The target is a YCII-related domain-containing protein from Bacteroidota.

Target sequence: MHFILTYNTVDRFNDRKMRFRKEHLELVREYYDTGILIMGGALLEPNDVAVLIFKCESPREVEQFITSDPYYKNGLINSFDIRPWSVAIGGKSAPN

Starting nanobody binder: QVQLQESGGGLVQAGGSLRLSCAASGRTFEIYQMGWFRQAPGKEREFVAAISTFDDTTYDADSVKGRFAISRDNAKNTVYLQMNSLKPEDTAVYYCAARSYLSNNWSPGKFDYWGQGTQVTVSS

Co-folded model of the target and the binder:
Amino acid sequence: MHFILTYNTVDRFNDRKMRFRKEHLELVREYYDTGILIMGGALLEPNDVAVLIFKCESPREVEQFITSDPYYKNGLINSFDIRPWSVAIGGKSAPN
Amino acid sequence: QVQLQESGGGLVQAGGSLRLSCAASGRTFEIYQMGWFRQAPGKEREFVAAISTFDDTTYDADSVKGRFAISRDNAKNTVYLQMNSLKPEDTAVYYCAARSYLSNNWSPGKFDYWGQGTQVTVSS
Repeated sequence: MHFILTYNTVDRFNDRKMRFRKEHLELVREYYDTGILIMGGALLEPNDVAVLIFKCESPREVEQFITSDPYYKNGLINSFDIRPWSVAIGGKSAPN
Repeated sequence: QVQLQESGGGLVQAGGSLRLSCAASGRTFEIYQMGWFRQAPGKEREFVAAISTFDDTTYDADSVKGRFAISRDNAKNTVYLQMNSLKPEDTAVYYCAARSYLSNNWSPGKFDYWGQGTQVTVSS
């Protein structure tokens, strides 16, 4: 099962995230290494949305990621959506 | 399609309590989040509380925090709103709502399924 997590980020997110970036990347690596987080990034024009792709059995694992995420915990995320996603093509882990 | 049916509304004195129920029927296996909204006369529909499907994570509007509690019985496909310490300002039609994804955006336009509403009236 796949889910798309969308974060709508706060104004000046790139500046404001700096103090939390290390802890955020540690969480991301943890989920990536277990195969739950497949891919993540941010939209660029404008740069106000982050998208993360999860492979897991339920959206509970995505919700647990969010509640553990220092970006969310520190008020840098205005809102989120967790959408179930039917994959037609792709879905492999990042290259070794 | 999901159908939602509220019950439990009525007239209560200030300081009193009510428990609302929302029974869901139809295709409920794809519903990840259910919640309660309310609409007072002349006002827009506003968020009250929501609950996620899995770990019973709850969200409350600031105006009801500590007074209202949302809960869920998955075996009965039913969501409850326990309303305590009721105030005249809580007078409204209360609506059950649902959506087939999780979010913390409480805009009514982000919910796809709605009940008919149940009136709650709190007398002073």

All structures and outcomes here are computed predictions, not experimental measurements.

Is there any binding penalty from changing the binder's Leu102 to Ile?

None; a gain is predicted, and this becomes the current lead. In CDR3, both residues lie against the target's Pro59 and Ile82 and hydrogen-bond to Ile82, backbone to backbone. Ile gives up Leu's contact with target Glu63. Its branching may fit this largely nonpolar spot better, though the contacts alone do not explain the gain.

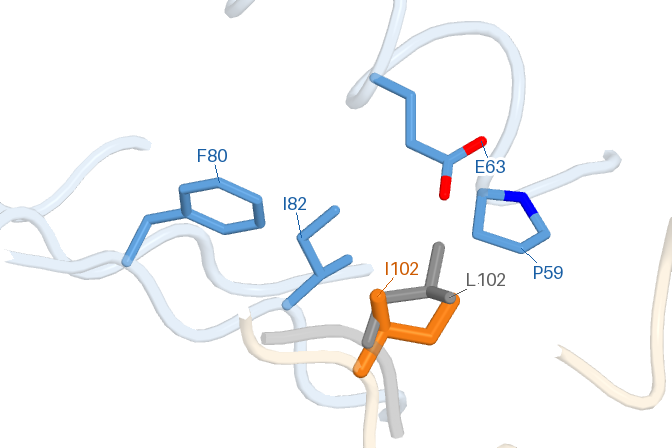
Binder Leu102 to Ile, with the old side chain gray, the new one orange, and target Pro59, Glu63, Phe80 and Ile82 blue. In every panel, a dashed line is a polar contact in that particular model; a bond that most other predictions lack is treated as absent in the text.

Are Phe54 to Val, Tyr101 to Arg and Ser103 to Arg worth making together in the binder?

Probably not; binding is predicted to fall steeply, so the lead stands. In the lead, CDR2's Phe54 rests on target Pro59 and Arg60. In CDR3, Tyr101 lies against target Asp81 and Arg83, while Ser103 hydrogen-bonds to Asp81 and the Phe80 backbone. The variant cannot be placed reliably on the target, and no single replacement can be blamed.

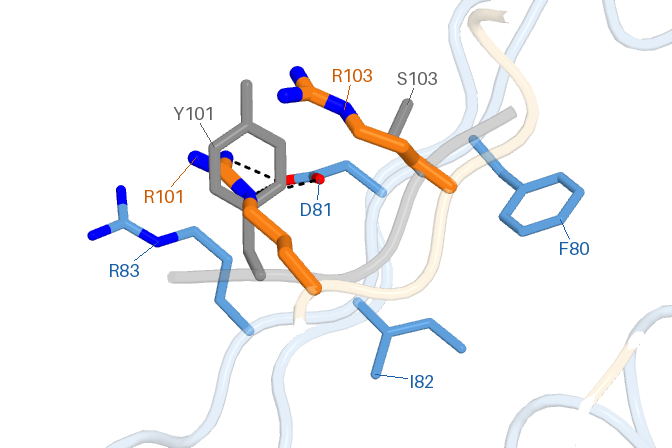
Binder Tyr101 to Arg and Ser103 to Arg, with target Phe80, Asp81, Ile82 and Arg83.

If Asp55 to Ser were the only difference from the current lead, would binding remain the same?

No, it is predicted to increase greatly, and Ser55 is kept. This CDR2 Asp puts a negative charge near the target's Glu63, whereas Ser hydrogen-bonds to Glu63 and touches Arg60. Nearby, binder Ser52 gains a hydrogen bond to Glu63, the binder's Phe54 backbone gains one to Arg60, and its Ile102 now meets Glu63. Removing the repulsion probably lets the loop settle against the target's helix.

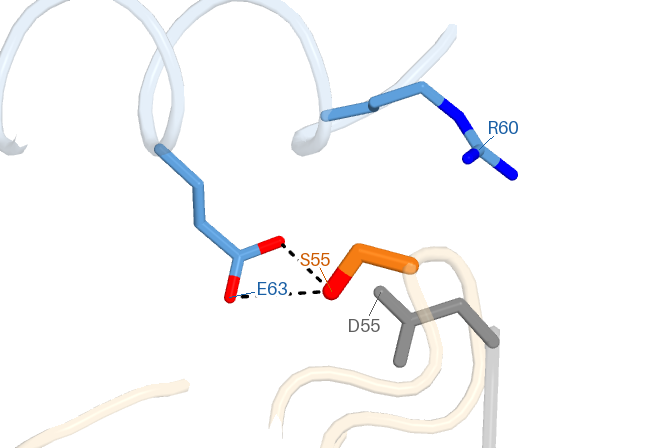
Binder Asp55 to Ser, with target Arg60 and Glu63.

How does binding shift, if at all, when the binder takes Asn104 to Gln?

It shifts far downward in the prediction, so Asn stays. This CDR3 residue sits against target Ser79 and Phe80, hydrogen-bonding to the Phe80 backbone through both its main chain and its side chain. With Gln, no dependable bound arrangement emerges. Gln carries the same amide one carbon farther out, which suggests that reach matters along this strand.

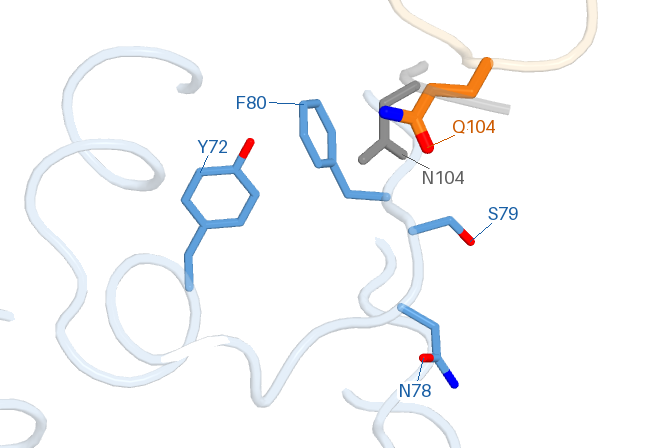
Binder Asn104 to Gln, with target Tyr72, Asn78, Ser79 and Phe80.

What, in brief, do the binder replacements Phe29 to Ser and Thr57 to Ile mean for binding?

Predicted binding is enhanced, and both join the lead. Position 29, in CDR1, has no lasting contact with the target either way. In CDR2, Thr57 only grazes target Glu63, while Ile packs against it, and binder Tyr59 gains a hydrogen bond to the same glutamate. Ile57 looks the likelier contributor, but this round does not separate the pair.

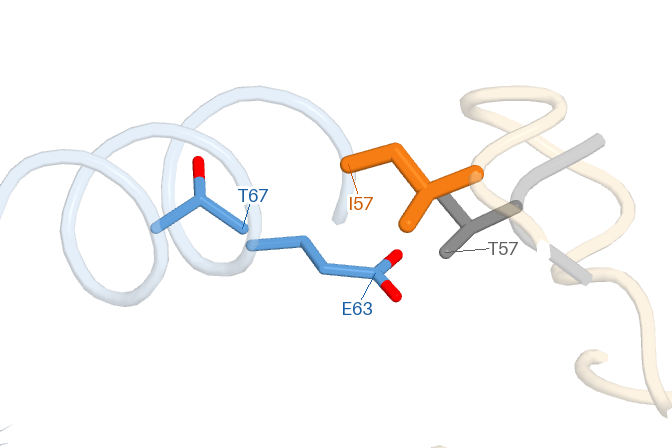
Binder Thr57 to Ile, with target Glu63 and Thr67.

What is the net effect of altering the current lead with Ser52 to Arg, Ser55 to Lys and Ile102 to Met?

A large net loss of binding is predicted, and none is kept. Arg52 trades a hydrogen bond to target Glu63 for a salt bridge, and Met102 retains Ile's partners, but Lys55 loses its hold on the target. Binder Tyr32 also leaves target Phe3 and Pro84, and binder Phe54 moves from Pro59 to Arg60. The longer side chains may disturb the fit, despite a further salt bridge from binder Lys110 to target Asp81.

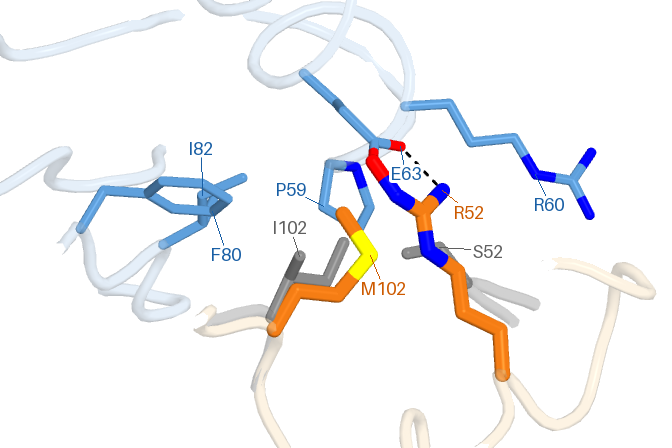
Binder Ile102 to Met and Ser52 to Arg, with target Pro59, Arg60, Glu63, Phe80 and Ile82.

Does the binder pay any penalty for Thr53 to Ala, Trp106 to Phe and Lys110 to Arg?

No, modelled binding improves, and all three are carried forward. Positions 53 in CDR2 and 106 in CDR3 make no consistent target contact before or after. Neither does Lys110, but Arg at that CDR3 position forms a salt bridge with target Asp81. This may outweigh the loss of binder Ser55's contact with target Arg60 and binder Tyr59's bond to Glu63, though Arg110 is not tested alone.

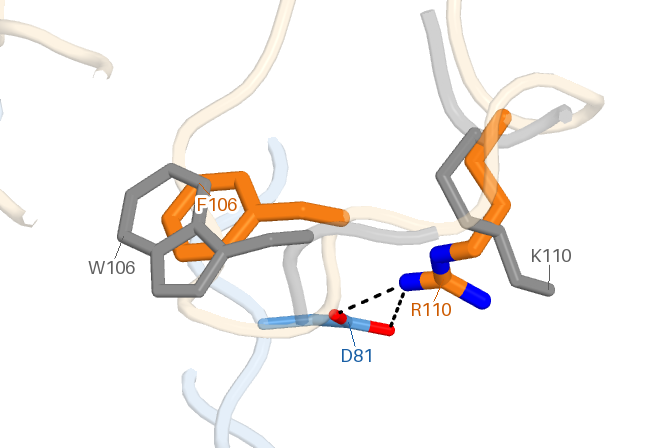
Binder Lys110 to Arg and Trp106 to Phe, with target Asp81.

Would Phe54 to Met and Ser103 to Phe be worthwhile for the binder?

Probably not; a sharp drop in binding is expected, and the lead is unchanged. Met54 keeps the backbone hydrogen bond to target Arg60 but leans on that residue instead of Pro59. Phe103 touches target Phe80 and Asp81 but lacks the hydroxyl with which Ser bonds to them, and binder Arg110 loses its salt bridge. Nonpolar bulk seems a poor substitute for polar partners around Asp81, although Met54 may share the blame.

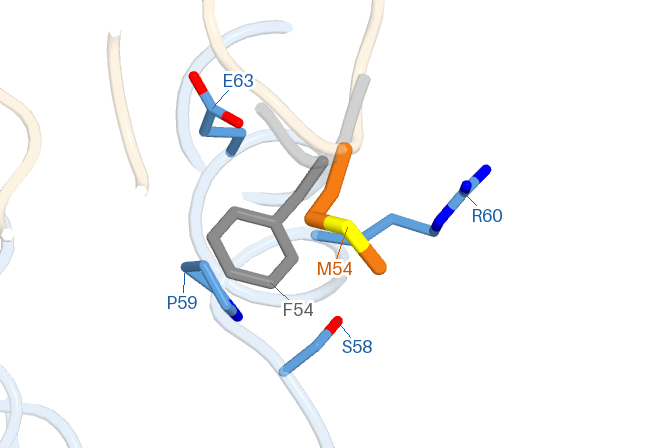
Binder Phe54 to Met, with target Ser58, Pro59, Arg60 and Glu63.

With Ile102 to Tyr as the sole change to the current lead, would binding hold steady?

No, it is predicted to decrease greatly, so Ile remains. Tyr preserves the backbone bond to target Ile82 and still touches Glu63 and Ile82, but exchanges Pro59 for Phe80. The large ring probably fits poorly where a compact aliphatic side chain spans the target's helix and strand.

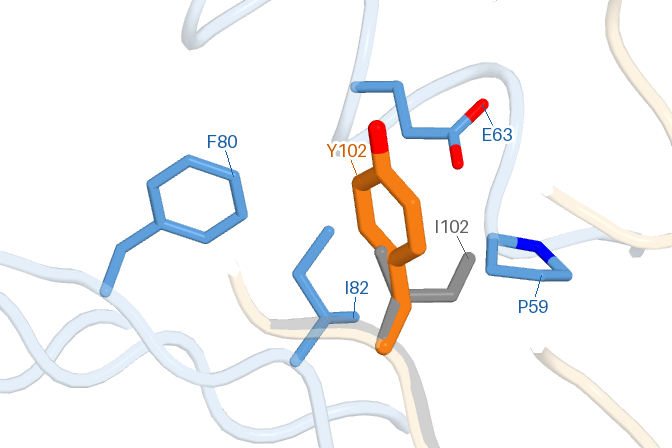
Binder Ile102 to Tyr, with target Pro59, Glu63, Phe80 and Ile82.

Which way does binding move, if at all, with Ile102 to Lys in the binder?

Computed binding moves steeply down, and Lys is discarded. It keeps all of Ile's contacts and adds a salt bridge to target Glu63, so the contacts do not explain the loss. One possibility is that burying a charge beside target Pro59 and Ile82 costs more than the bridge repays.

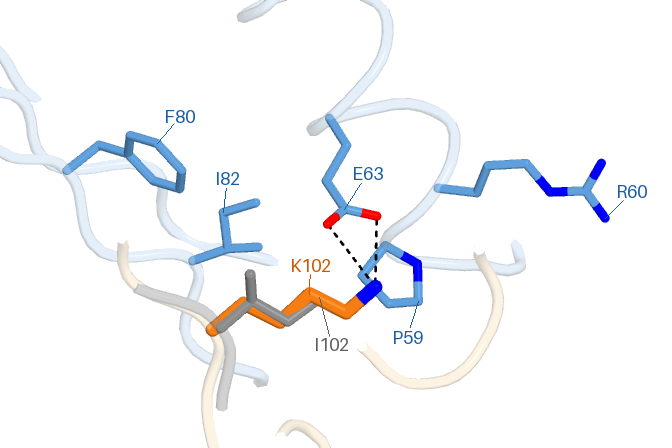
Binder Ile102 to Lys, with target Pro59, Arg60, Glu63, Phe80 and Ile82.

How would you sum up the effect of the binder's Ser100 to Asn and Asn104 to Pro?

Predicted binding is much reduced, and neither is adopted. In CDR3, Ser100 only brushes target Pro84, and Asn merely brushes Arg83 as well. Pro104 still rests on target Ser79 and Phe80, but the hydrogen bonds to Phe80 disappear. Proline has neither a backbone NH nor a side-chain amide, which plausibly accounts for much of the loss, though it is not tried alone.

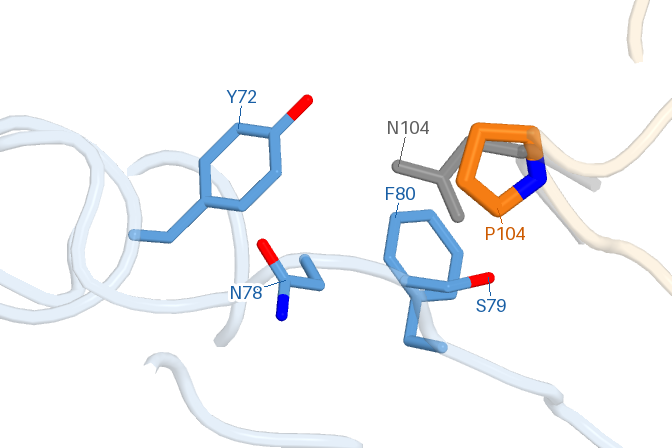
Binder Asn104 to Pro, with target Tyr72, Asn78, Ser79 and Phe80.

On balance, what happens when the current lead takes Tyr32 to Asn, Tyr59 to Trp and Tyr101 to Thr?

A heavy net loss of binding is predicted, so the tyrosines stay. Tyr32, in CDR1, covers target Phe3, Pro59 and Pro84, whereas Asn hardly reaches the prolines. Binder position 59 is marginal either way, and Thr101 keeps contact with target Arg83 while adding Asp81. Uncovering the nonpolar patch is the likeliest cause, though the replacements come as a group.

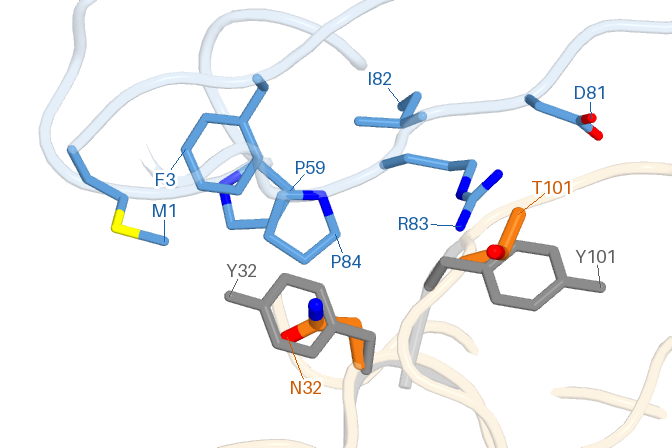
Binder Tyr101 to Thr and Tyr32 to Asn, with target residues including Phe3, Pro59, Asp81, Arg83 and Pro84.

Is there a cost to the binder from Ile102 to Val and Asn104 to Arg?

Yes, a large predicted binding penalty, and both are dropped. Val102 keeps Ile's contacts. Arg104 retains the main-chain bond to target Phe80 and reaches Tyr72 with a hydrogen bond, but loses the Ser79 contact and Asn's side-chain bond to the Phe80 backbone. That fits a need for Asn's short amide, although the smaller Val may also contribute.

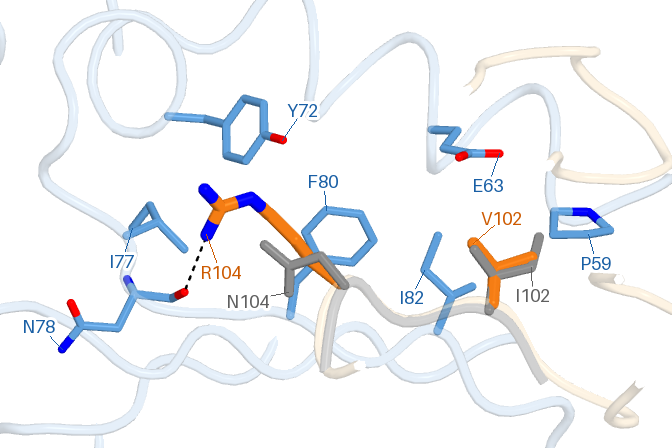
Binder Ile102 to Val and Asn104 to Arg, with target residues including Pro59, Glu63, Tyr72, Phe80 and Ile82.

Is it worth changing the binder's Tyr32 to Asp?

Probably not; binding is predicted to weaken severely, and Tyr is retained. The ring's contacts with target Phe3, Pro59 and Pro84 vanish, and Asp finds no stable partner. Binder Tyr59 picks up contacts with target Glu63 and Phe80, apparently too little to compensate. This lone replacement suggests that the patch needs a broad hydrophobic surface over it.

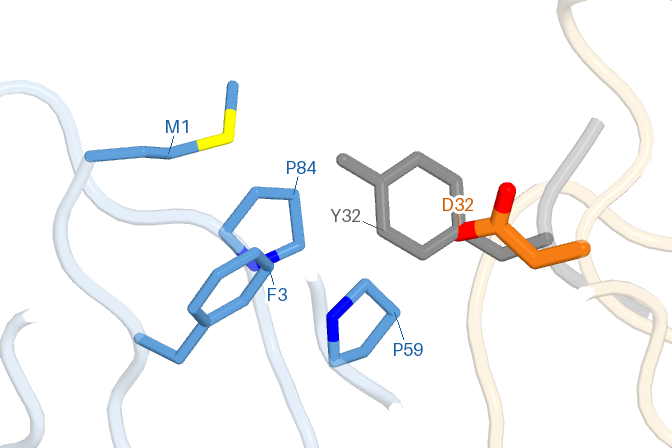
Binder Tyr32 to Asp, with target Met1, Phe3, Pro59 and Pro84.

If only Ser52 to Ile and Ile102 to Leu distinguished a variant from the current lead, would binding be the same?

No, it is expected to be far weaker, and the lead stands. Ile52 cannot make Ser's hydrogen bond to target Glu63 and scarcely touches it, and binder Ser55 loses its bond there too. Leu102 stays on target Ile82 but leaves Pro59 and Glu63. Either replacement, or both, could loosen the hold on the helix.

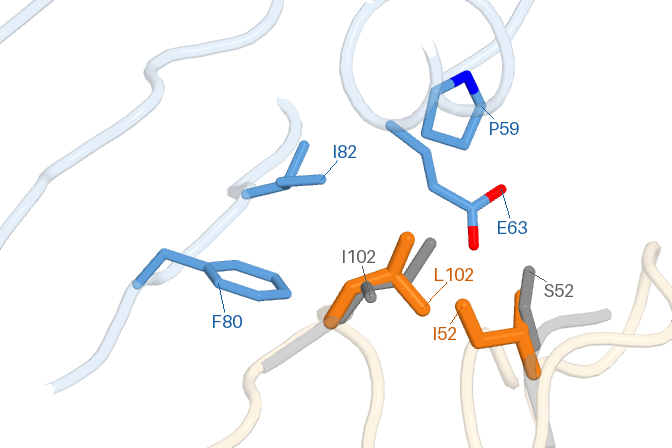
Binder Ile102 to Leu and Ser52 to Ile, with target Pro59, Glu63, Phe80 and Ile82.

Does binding shift with Ser52 to Asn and Ile57 to Ser in the binder?

No appreciable shift is predicted, so the current lead is kept. Asn52 preserves the hydrogen bond to target Glu63, Ser57 replaces Ile's packing with a hydrogen bond to it, and binder Ile102 loses touch with it. These exchanges may cancel out, suggesting that Glu63 accepts more than one arrangement of small, neutral partners.

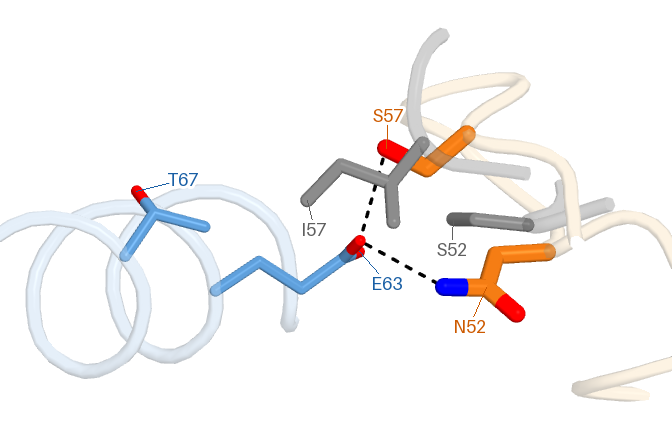
Binder Ile57 to Ser and Ser52 to Asn, with target Glu63 and Thr67.

Which design comes out best overall?

It combines Phe29 to Ser, Thr53 to Ala, Asp55 to Ser, Thr57 to Ile, Leu102 to Ile, Trp106 to Phe and Lys110 to Arg. Its interface is modelled with confidence, and it is predicted to bind far better than the starting nanobody.

Its sequence: QVQLQESGGGLVQAGGSLRLSCAASGRTSEIYQMGWFRQAPGKEREFVAAISAFSDITYDADSVKGRFAISRDNAKNTVYLQMNSLKPEDTAVYYCAARSYISNNFSPGRFDYWGQGTQVTVSS

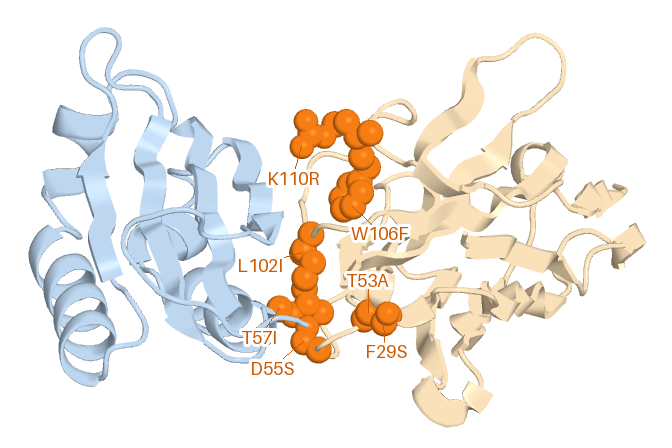
The whole final complex, with the target pale blue, the binder pale orange and side chains that differ from the start as orange spheres.

What does this target want from a binder?

Around the target's helical Glu63, the predictions favor small, neutral hydrogen-bond donors in CDR2: Ser55 and Ser52, with Ile57 alongside, or about equally Asn52 paired with Ser57. Along the target strand from Ser79 to Arg83, they favor a CDR3 with backbone pairing at 102 and 104, a compact hydrophobic Ile102 and the short amide of Asn104. They also favor the ring of binder Tyr32 over target Phe3, Pro59 and Pro84. Supported only by combined replacements are the binder's Ser103 and Arg110 at target Asp81, its Phe54 on Pro59 and its Tyr101 on Arg83.

In the binder, the predictions argue against a negative charge at 55, a small polar residue at 32, Tyr or Lys at 102, and a longer side chain or proline at 104. Bulk at 52 or 103 also appears only in designs that fare poorly. An added salt bridge is no guarantee of better predicted binding, and seems to help only when the surrounding fit survives.